# Nanobody substitutions against ferrous iron transport protein A

The target is bacterial ferrous iron transport protein A.

Target sequence: MKQNDAQKKTITLEDLQPGDEAIISGYSEEIADELRLLEMGLIIGSAVRMIRRAPLGDPLQIRIRGFDLSLRRNVARGILATPTPLK

Starting nanobody sequence, numbered sequentially along the chain: QVQLVESGGGLVQAGGSLRLSCAASGRTSSLKATGWFRQAQGKEREFVATITRSGDIMYYTNSVKGRFTISRDDATNTVYLQMNSLKPEDTAIYYCAAIVRPKGRFPPEEEAYDYWGQGTQVTVSS

The predicted pose of the binder on its target:
């Protein structure tokens, strides 16, 4: 039983709600090439914060290293992360 | 080697719209991202927007958020900048630029762009 180990649970960036934070832990195979470009600043181990979704729910705005990105749902769904406990 | 050719610039009244195009040719399979910069008379060139090859990740400078939209047609290797609610402050030469070898931090600074177009003039009157 893996009770109470929520901070090790893998989620995607699409699962985050505004205000949530997480640490990038991996990428799906489908988006790996595009995310290699993003590795200029979106490295595994980087902290991200969910800021908001556009009014139509797509794209998502996230913050990393003080900068904001707009990501389509298909990309956000392919970025794996571990939720960060409240700092 | 990649060539970038901008089009769609011109004269428009404040509040109007223009759509810029950036057509890429040559070794376009190596492109990772394409973006727009602009340079007003007497000012340094500034970042406007960038879109990745897939079209799924976009970043905009704060002064154009909500007014400009960057998009990409992969079939034609063309990137567009739809500019709405134009202001006189948007008057500038607009340059298309592309990244082949990612380097530096994100969002990419001017030095990260490997190829540049010759620019297209946008003039917003009144």
């Amino acid at each position: 039983m893996k009770q109470n180990d929520a901070q090790k649970k893998t989620i995607t960036l699409e699962d985050l709600q505004p205000g949530d934070e997480a640490i990038i832990s991996g990428y799906s195979e489908e988006i790996a090439d595009e995310l290699r470009l993003l590795e200029m600043g979106l490295i595994i181990g980087s902290a991200v914060r969910m800021i908001r979704r556009a009014p139509l729910g797509d794209p998502l705005q996230i913050r990393i290293r003080g900068f904001d990105l707009s990501l389509r749902r298909n990309v956000a769904r392919g970025i794996l992360a571990t939720p960060t406990p409240l700092k | 080697q990649v060539q970038l050719v901008e089009s769609g610039g011109g004269l428009v009244q404040a509040g109007g719209s223009l759509r810029l195009s950036c057509a890429a040719s040559g070794r376009t399979s190596s492109l990772k991202a394409t973006g727009w910069f602009r340079q007003a008379q007497g000012k340094e060139r500034e970042f406007v927007a960038t879109i990745t090859r897939s079209g799924d990740i976009m970043y905009y400078t704060n002064s154009v958020k909500g007014r400009f939209t960057i998009s990409r047609d992969d079939a034609t290797n063309t990137v567009y900048l739809q500019m709405n609610s134009l202001k006189p402050e948007d008057t500038a030469i607009y340059y298309c630029a592309a990244i082949v070898r990612p380097k530096g931090r994100f969002p990419p600074e001017e030095e990260a762009y490997d190829y540049w177009g010759q620019g297209t003039q946008v003039t917003v009157s009144s």

All structures and binding outcomes here are computed predictions, with no measured affinities behind them.

1. What happens with I57Y, which puts an aromatic ring in the nanobody's CDR2 where isoleucine rests against target L71 and V75? Predicted binding is reduced, and the starting design remains the baseline. The mutant cannot be placed reliably on the target, so its contacts are unknown. Tyrosine may be too bulky for the space beside these aliphatic residues.

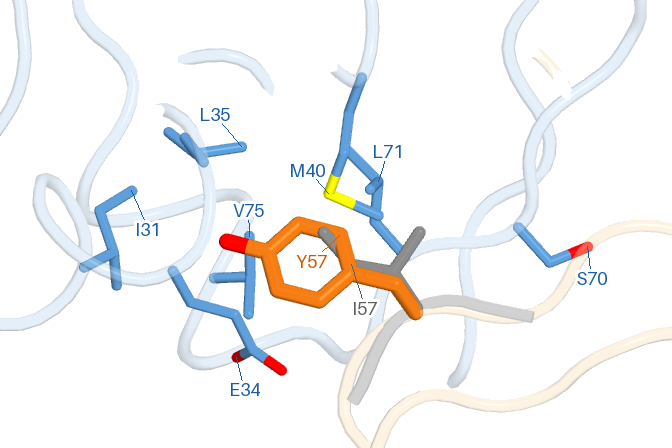
I57Y near target E34, L71 and V75, with the old side chain in gray, the new one in orange and target residues in blue. Here and below, any dashes link polar atoms that lie close in one sampled model; some don't hold up in repeat predictions, and the text doesn't count them.

2. In CDR3, F106 lies against target M40 and L69, so what does adding a hydroxyl through F106Y do? It leaves predicted binding essentially unchanged, and the substitution is not kept. Y106 has the same partners, while binder M58 gains a contact with target P59. The ring shared by both residues probably does the work here.

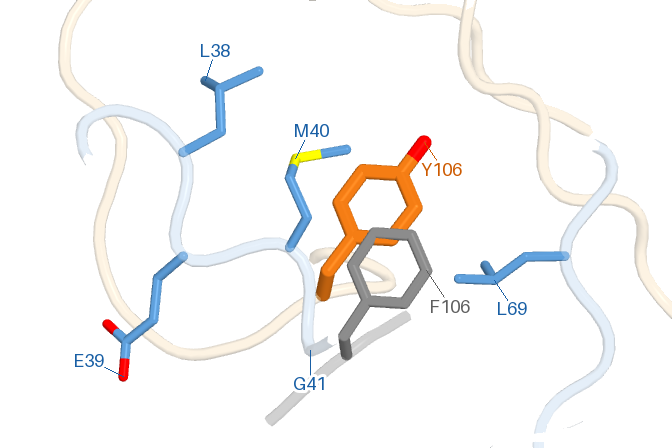
F106Y beside target L38, M40 and L69.

3. K103 in CDR3 has no consistent contact with the target. How does the hydrophobic substitution K103L fare? Predicted binding stays about the same, as does the baseline. L103 only grazes target E39 and M40, which suggests that too little of the leucine is buried to matter.

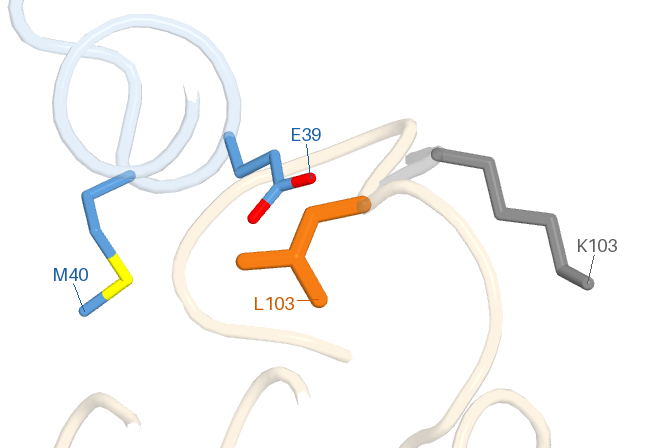
K103L with target E39 and M40.

4. M58 in CDR2 leans on target S70 and shares a backbone hydrogen bond with it. What follows from M58N? The mutant shows reduced predicted binding and is set aside. No dependable model of its complex emerges. Asparagine could in principle make the same backbone bond, so the loss may reflect methionine's longer nonpolar surface or its greater preference for an extended backbone alongside a target strand.

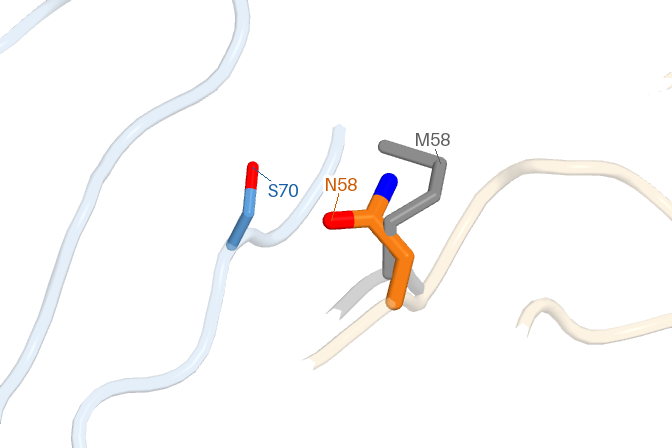
M58N next to target S70.

5. How does I57N, a polar replacement of similar size, affect the CDR2 position that meets target L71 and V75? Predicted binding is greatly reduced, and the baseline keeps I57. The mutant's position on the target is uncertain. A likely explanation is that an amide gives up favorable contacts with water when buried, and leucine and valine side chains offer no hydrogen bonds in return.

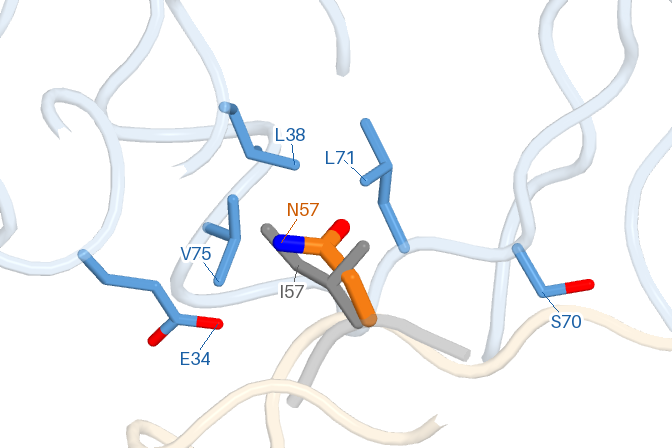
I57N laid onto the baseline pose, near target L38, L71 and V75.

6. R105 in CDR3 just brushes target M40. What is the effect of R105H, which brings a shorter, mostly neutral side chain? There is no appreciable change in predicted binding, so R105 stays. Histidine makes only a glancing contact, now with target E39. Neither residue appears to contribute much from this peripheral position.

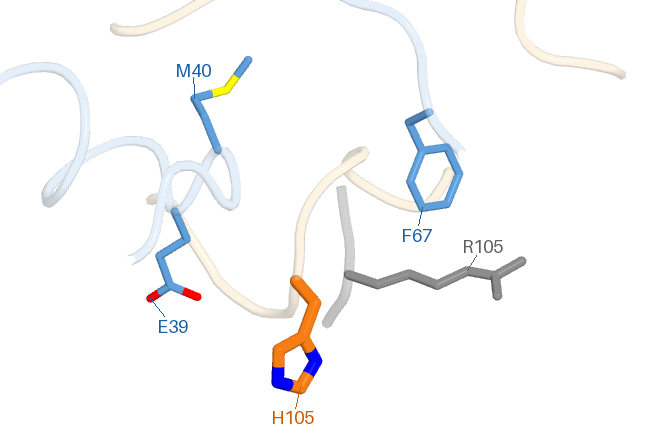
R105H with target E39, M40 and F67.

7. What does I57K do, placing a long, positively charged side chain where isoleucine touches target L71 and V75? It sharply reduces predicted binding and is dropped. There is no trustworthy pose to inspect, but burying a charge among hydrocarbons is usually costly. Together with the tyrosine and asparagine results, this suggests that the site prefers a compact, nonpolar residue.

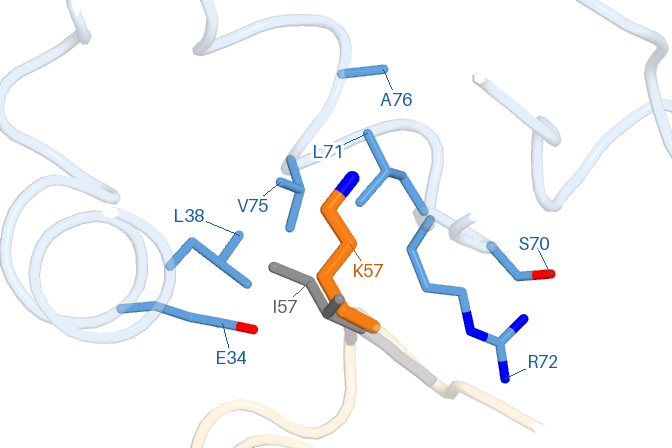
I57K superimposed on the baseline pose, among target E34, L38, L71 and V75.

8. In CDR3, I99 has no regular target partner, while G104 and P108 each skim target M40. How do I99V, G104A and P108F fare together? Predicted binding is reduced, and none is retained. The complex is too uncertain to yield contacts. Replacing a flexible glycine and a rigid proline could reshape the loop, although the effect cannot be assigned to any one substitution.

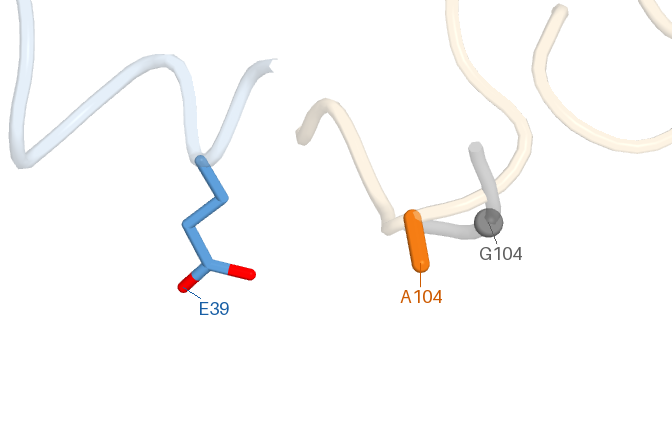
G104A near target E39.

9. Y59 in CDR2 sits against target D68, on a strand. What comes of Y59R? Predicted binding is improved, and this mutant becomes the baseline. R59 lies against target L69, with no salt bridge to D68 in the model. A positive charge may suit the acidic neighborhood in this design, but the contacts alone do not explain the gain.

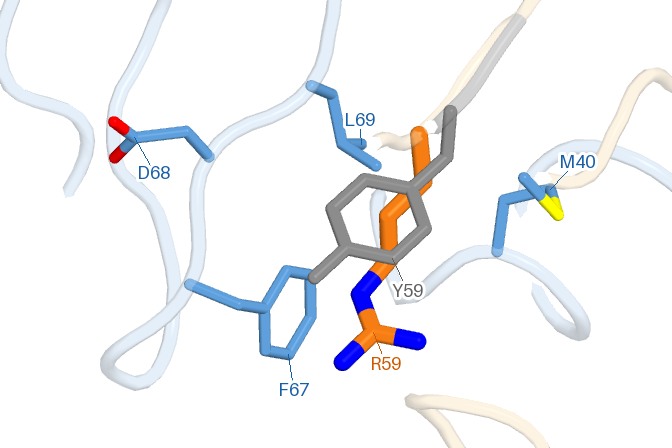
Y59R alongside target M40, F67, D68 and L69.

10. In this baseline, K32 in CDR1 grazes target E39, G55 in CDR2 grazes target R72, and I57 nestles among target L37, M40, L69, L71 and V75. What results from combining K32R, G55A and I57Y? A large reduction in predicted binding follows, so the baseline stands. The mutant has no well-defined placement. I57Y is a plausible contributor because it is unfavorable alone in the starting design, but the other substitutions may add to the loss.

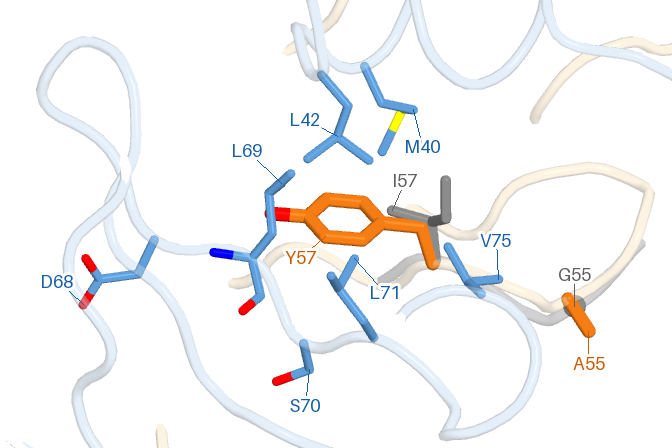
I57Y and G55A laid onto the baseline pose, with target M40, L69, L71 and V75.

11. S54 in CDR2 now forms a hydrogen bond with target R36. What happens when S54Q lengthens this polar side chain? The result is improved predicted binding, and the new baseline carries both Q54 and R59. Q54 rests along target R36 without the hydrogen bond, and binder R59 gains a contact with target F67. The added packing may outweigh the lost bond, since exposed hydrogen bonds must compete with water.

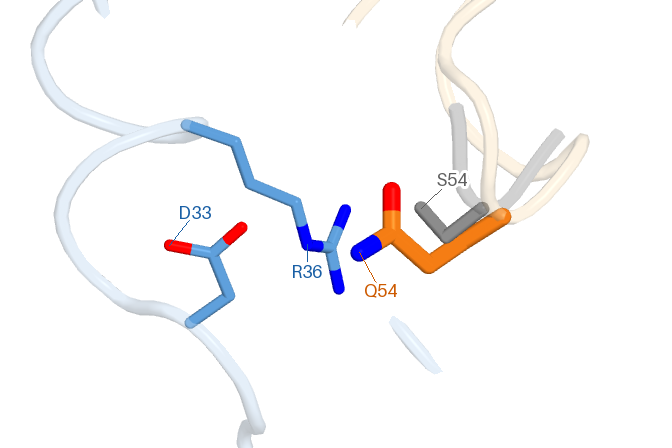
S54Q beside target D33 and R36.

12. Binder I57 currently contacts target M40, L69, L71 and V75, R59 meets target F67 and L69, and R105 lightly touches target E39. How does a mutant with I57V, R59Y and R105Q compare? Its predicted binding is greatly reduced, and it is discarded. No reliable arrangement is found for the complex. Valine may underfill the hydrophobic site, and losing both arginines may lessen attraction to acidic target residues, but this mutant cannot separate those effects.

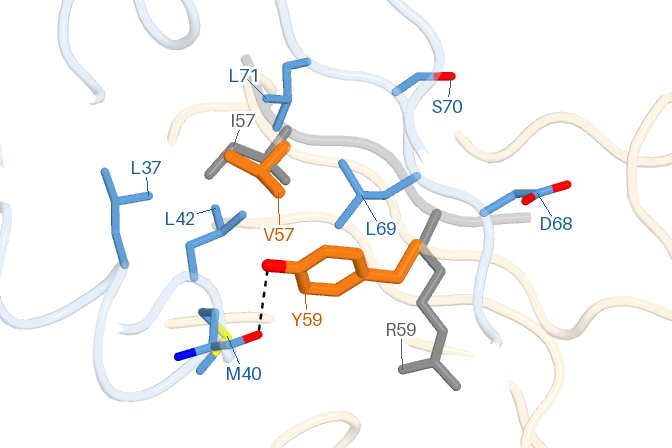
I57V and R59Y near target M40, D68, L69 and L71.

13. What does R59Y do alone, restoring the original tyrosine where arginine meets target F67 and L69? Predicted binding is again sharply reduced, so R59 stays. Y59 touches target M40 and L69 and hydrogen bonds to the M40 backbone. Binder I57 loses target L69, while binder F106 gains it and binder P102 gains target E39. The ring seems to rearrange the packing unfavorably in this setting, despite the new contacts. This reversal could also account for much of the previous mutant's loss.

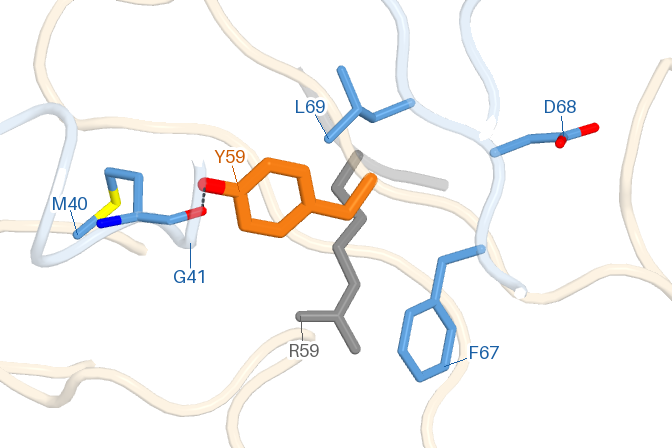
R59Y with target M40, F67, D68 and L69.

14. Within CDR2, T50 skims target M40, and R59 lies against target F67 and L69. Binder D56 forms a salt bridge with target R36, hydrogen bonds to N74 and the R72 backbone, and touches R72 and V75. What do T50Y, D56H and R59Y do together? They improve predicted binding, and all three enter the baseline. The nanobody shifts on the target. H56 hydrogen bonds to target E34, keeps the backbone bond with R72, and fits against E34, R72, N74 and V75. Y59 spans target F67, D68 and L69, whereas Y50 only brushes target L37. Binder T52 and Q54 gain contacts with E34, including a hydrogen bond from T52; Q54 leaves target R36, and T52 and I57 leave target M40. Removing the aspartate's negative charge plausibly lets the loop settle against E34 in a pose that accommodates Y59, though no mutant isolates D56H or T50Y.

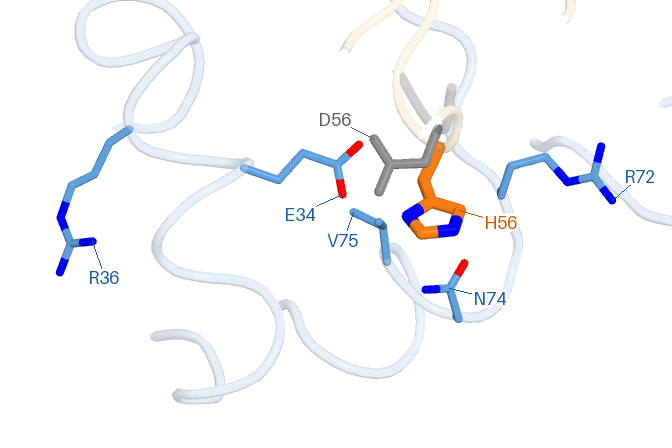
D56H among target E34, R36, R72, N74 and V75.

15. Binder H56 now engages target E34, R72, N74 and V75, Y59 covers target F67, D68 and L69, and R105 has no lasting contact. What is the outcome of H56S, Y59I and R105F? Predicted binding is reduced by a wide margin, and the baseline holds. S56 retains only target R72, including the backbone bond, while I59 loses target D68 and F105 scarcely reaches target L37. Binder I57 loses its backbone hydrogen bond to E34, although binder F106 gains target G41. A looser hold on E34 is a likely cause, but the substitutions are not tested separately.

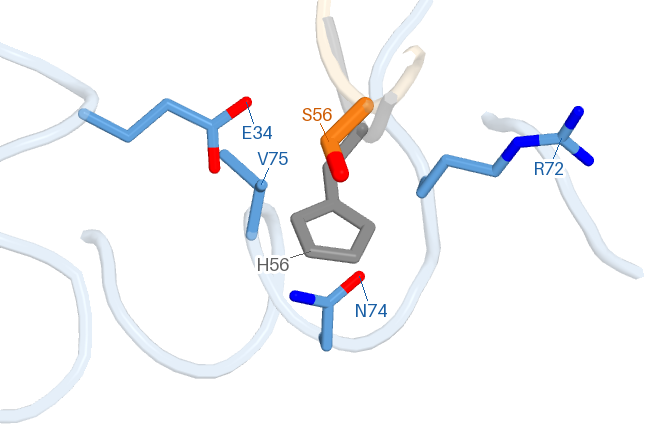
H56S with target E34, R72, N74 and V75.

16. F106 in CDR3 now lies among target L38, F67 and L69. How does the small, polar replacement F106S perform? It greatly reduces predicted binding and is not adopted. Its contacts cannot be read with confidence. Since tyrosine is tolerated here in the starting design, the likely problem is the loss of a large ring covering the hydrophobic patch, more than the arrival of a hydroxyl.

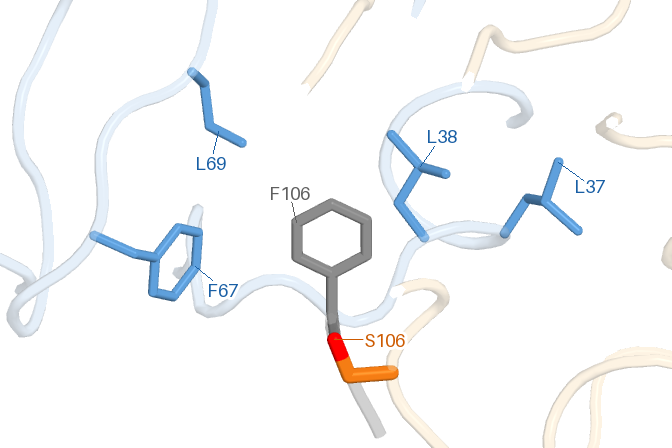
F106S near target L37, L38, F67 and L69.

17. Next along CDR3, P107 rests on target F67. What does P107K bring? Predicted binding is strongly reduced, so proline stays. The modelled complex is unreliable. Lysine probably removes a snug contact between rings, and it may also loosen the backbone that positions binder F106.

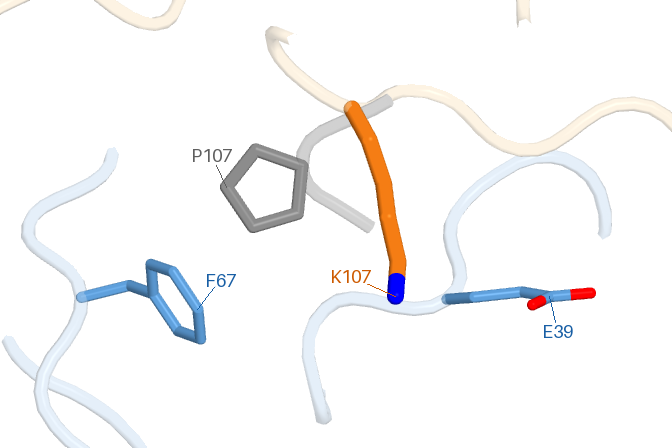
P107K beside target E39 and F67.

The best design overall is mutant 14, which has a confidently modelled interface and greatly improved predicted binding relative to the start. It carries T50Y, S54Q and D56H, with position 59 back at its original tyrosine.

Final sequence: QVQLVESGGGLVQAGGSLRLSCAASGRTSSLKATGWFRQAQGKEREFVAYITRQGHIMYYTNSVKGRFTISRDDATNTVYLQMNSLKPEDTAIYYCAAIVRPKGRFPPEEEAYDYWGQGTQVTVSS

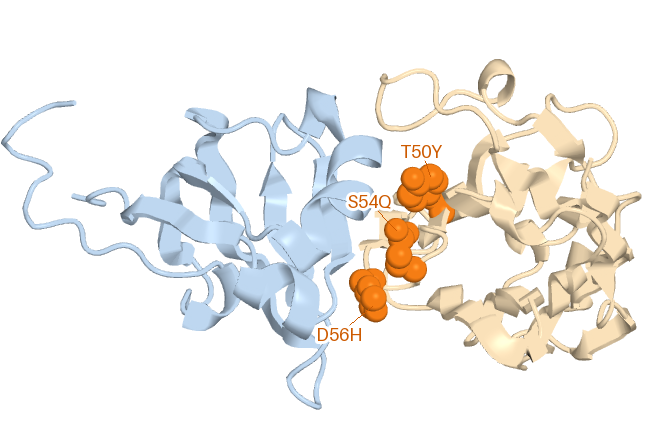
The whole final complex, with the target in pale blue, the binder in pale orange and the side chains that differ from the start as orange spheres.

Against this target, the predictions favor an interface led by CDR2, with a compact hydrophobic residue at its center. Binder I57 fits against target E34, L38, L71 and V75, and the aromatic, polar and charged replacements tried all reduce predicted binding. Beside it, M58 pairs its backbone with target S70 and is preferred to asparagine. Binder Y59 follows the same target strand, where framework K65 forms a salt bridge with target D68. The choice at 59 depends on its surroundings: arginine is favored alongside T50 and D56, while tyrosine fits the shifted pose with Y50 and H56.

Around target E34, the favored design presents polar residues without negative charge, namely T52, Q54 and H56. In CDR3, the predictions favor an aromatic ring at 106 and proline at 107 over the patch formed by target L38, F67 and L69. The single substitutions at peripheral positions 103 and 105 make little difference. The changes they most disfavor include putting an amide or a charge at 57, removing the ring at 106, and exchanging the proline at 107 for a flexible, charged residue.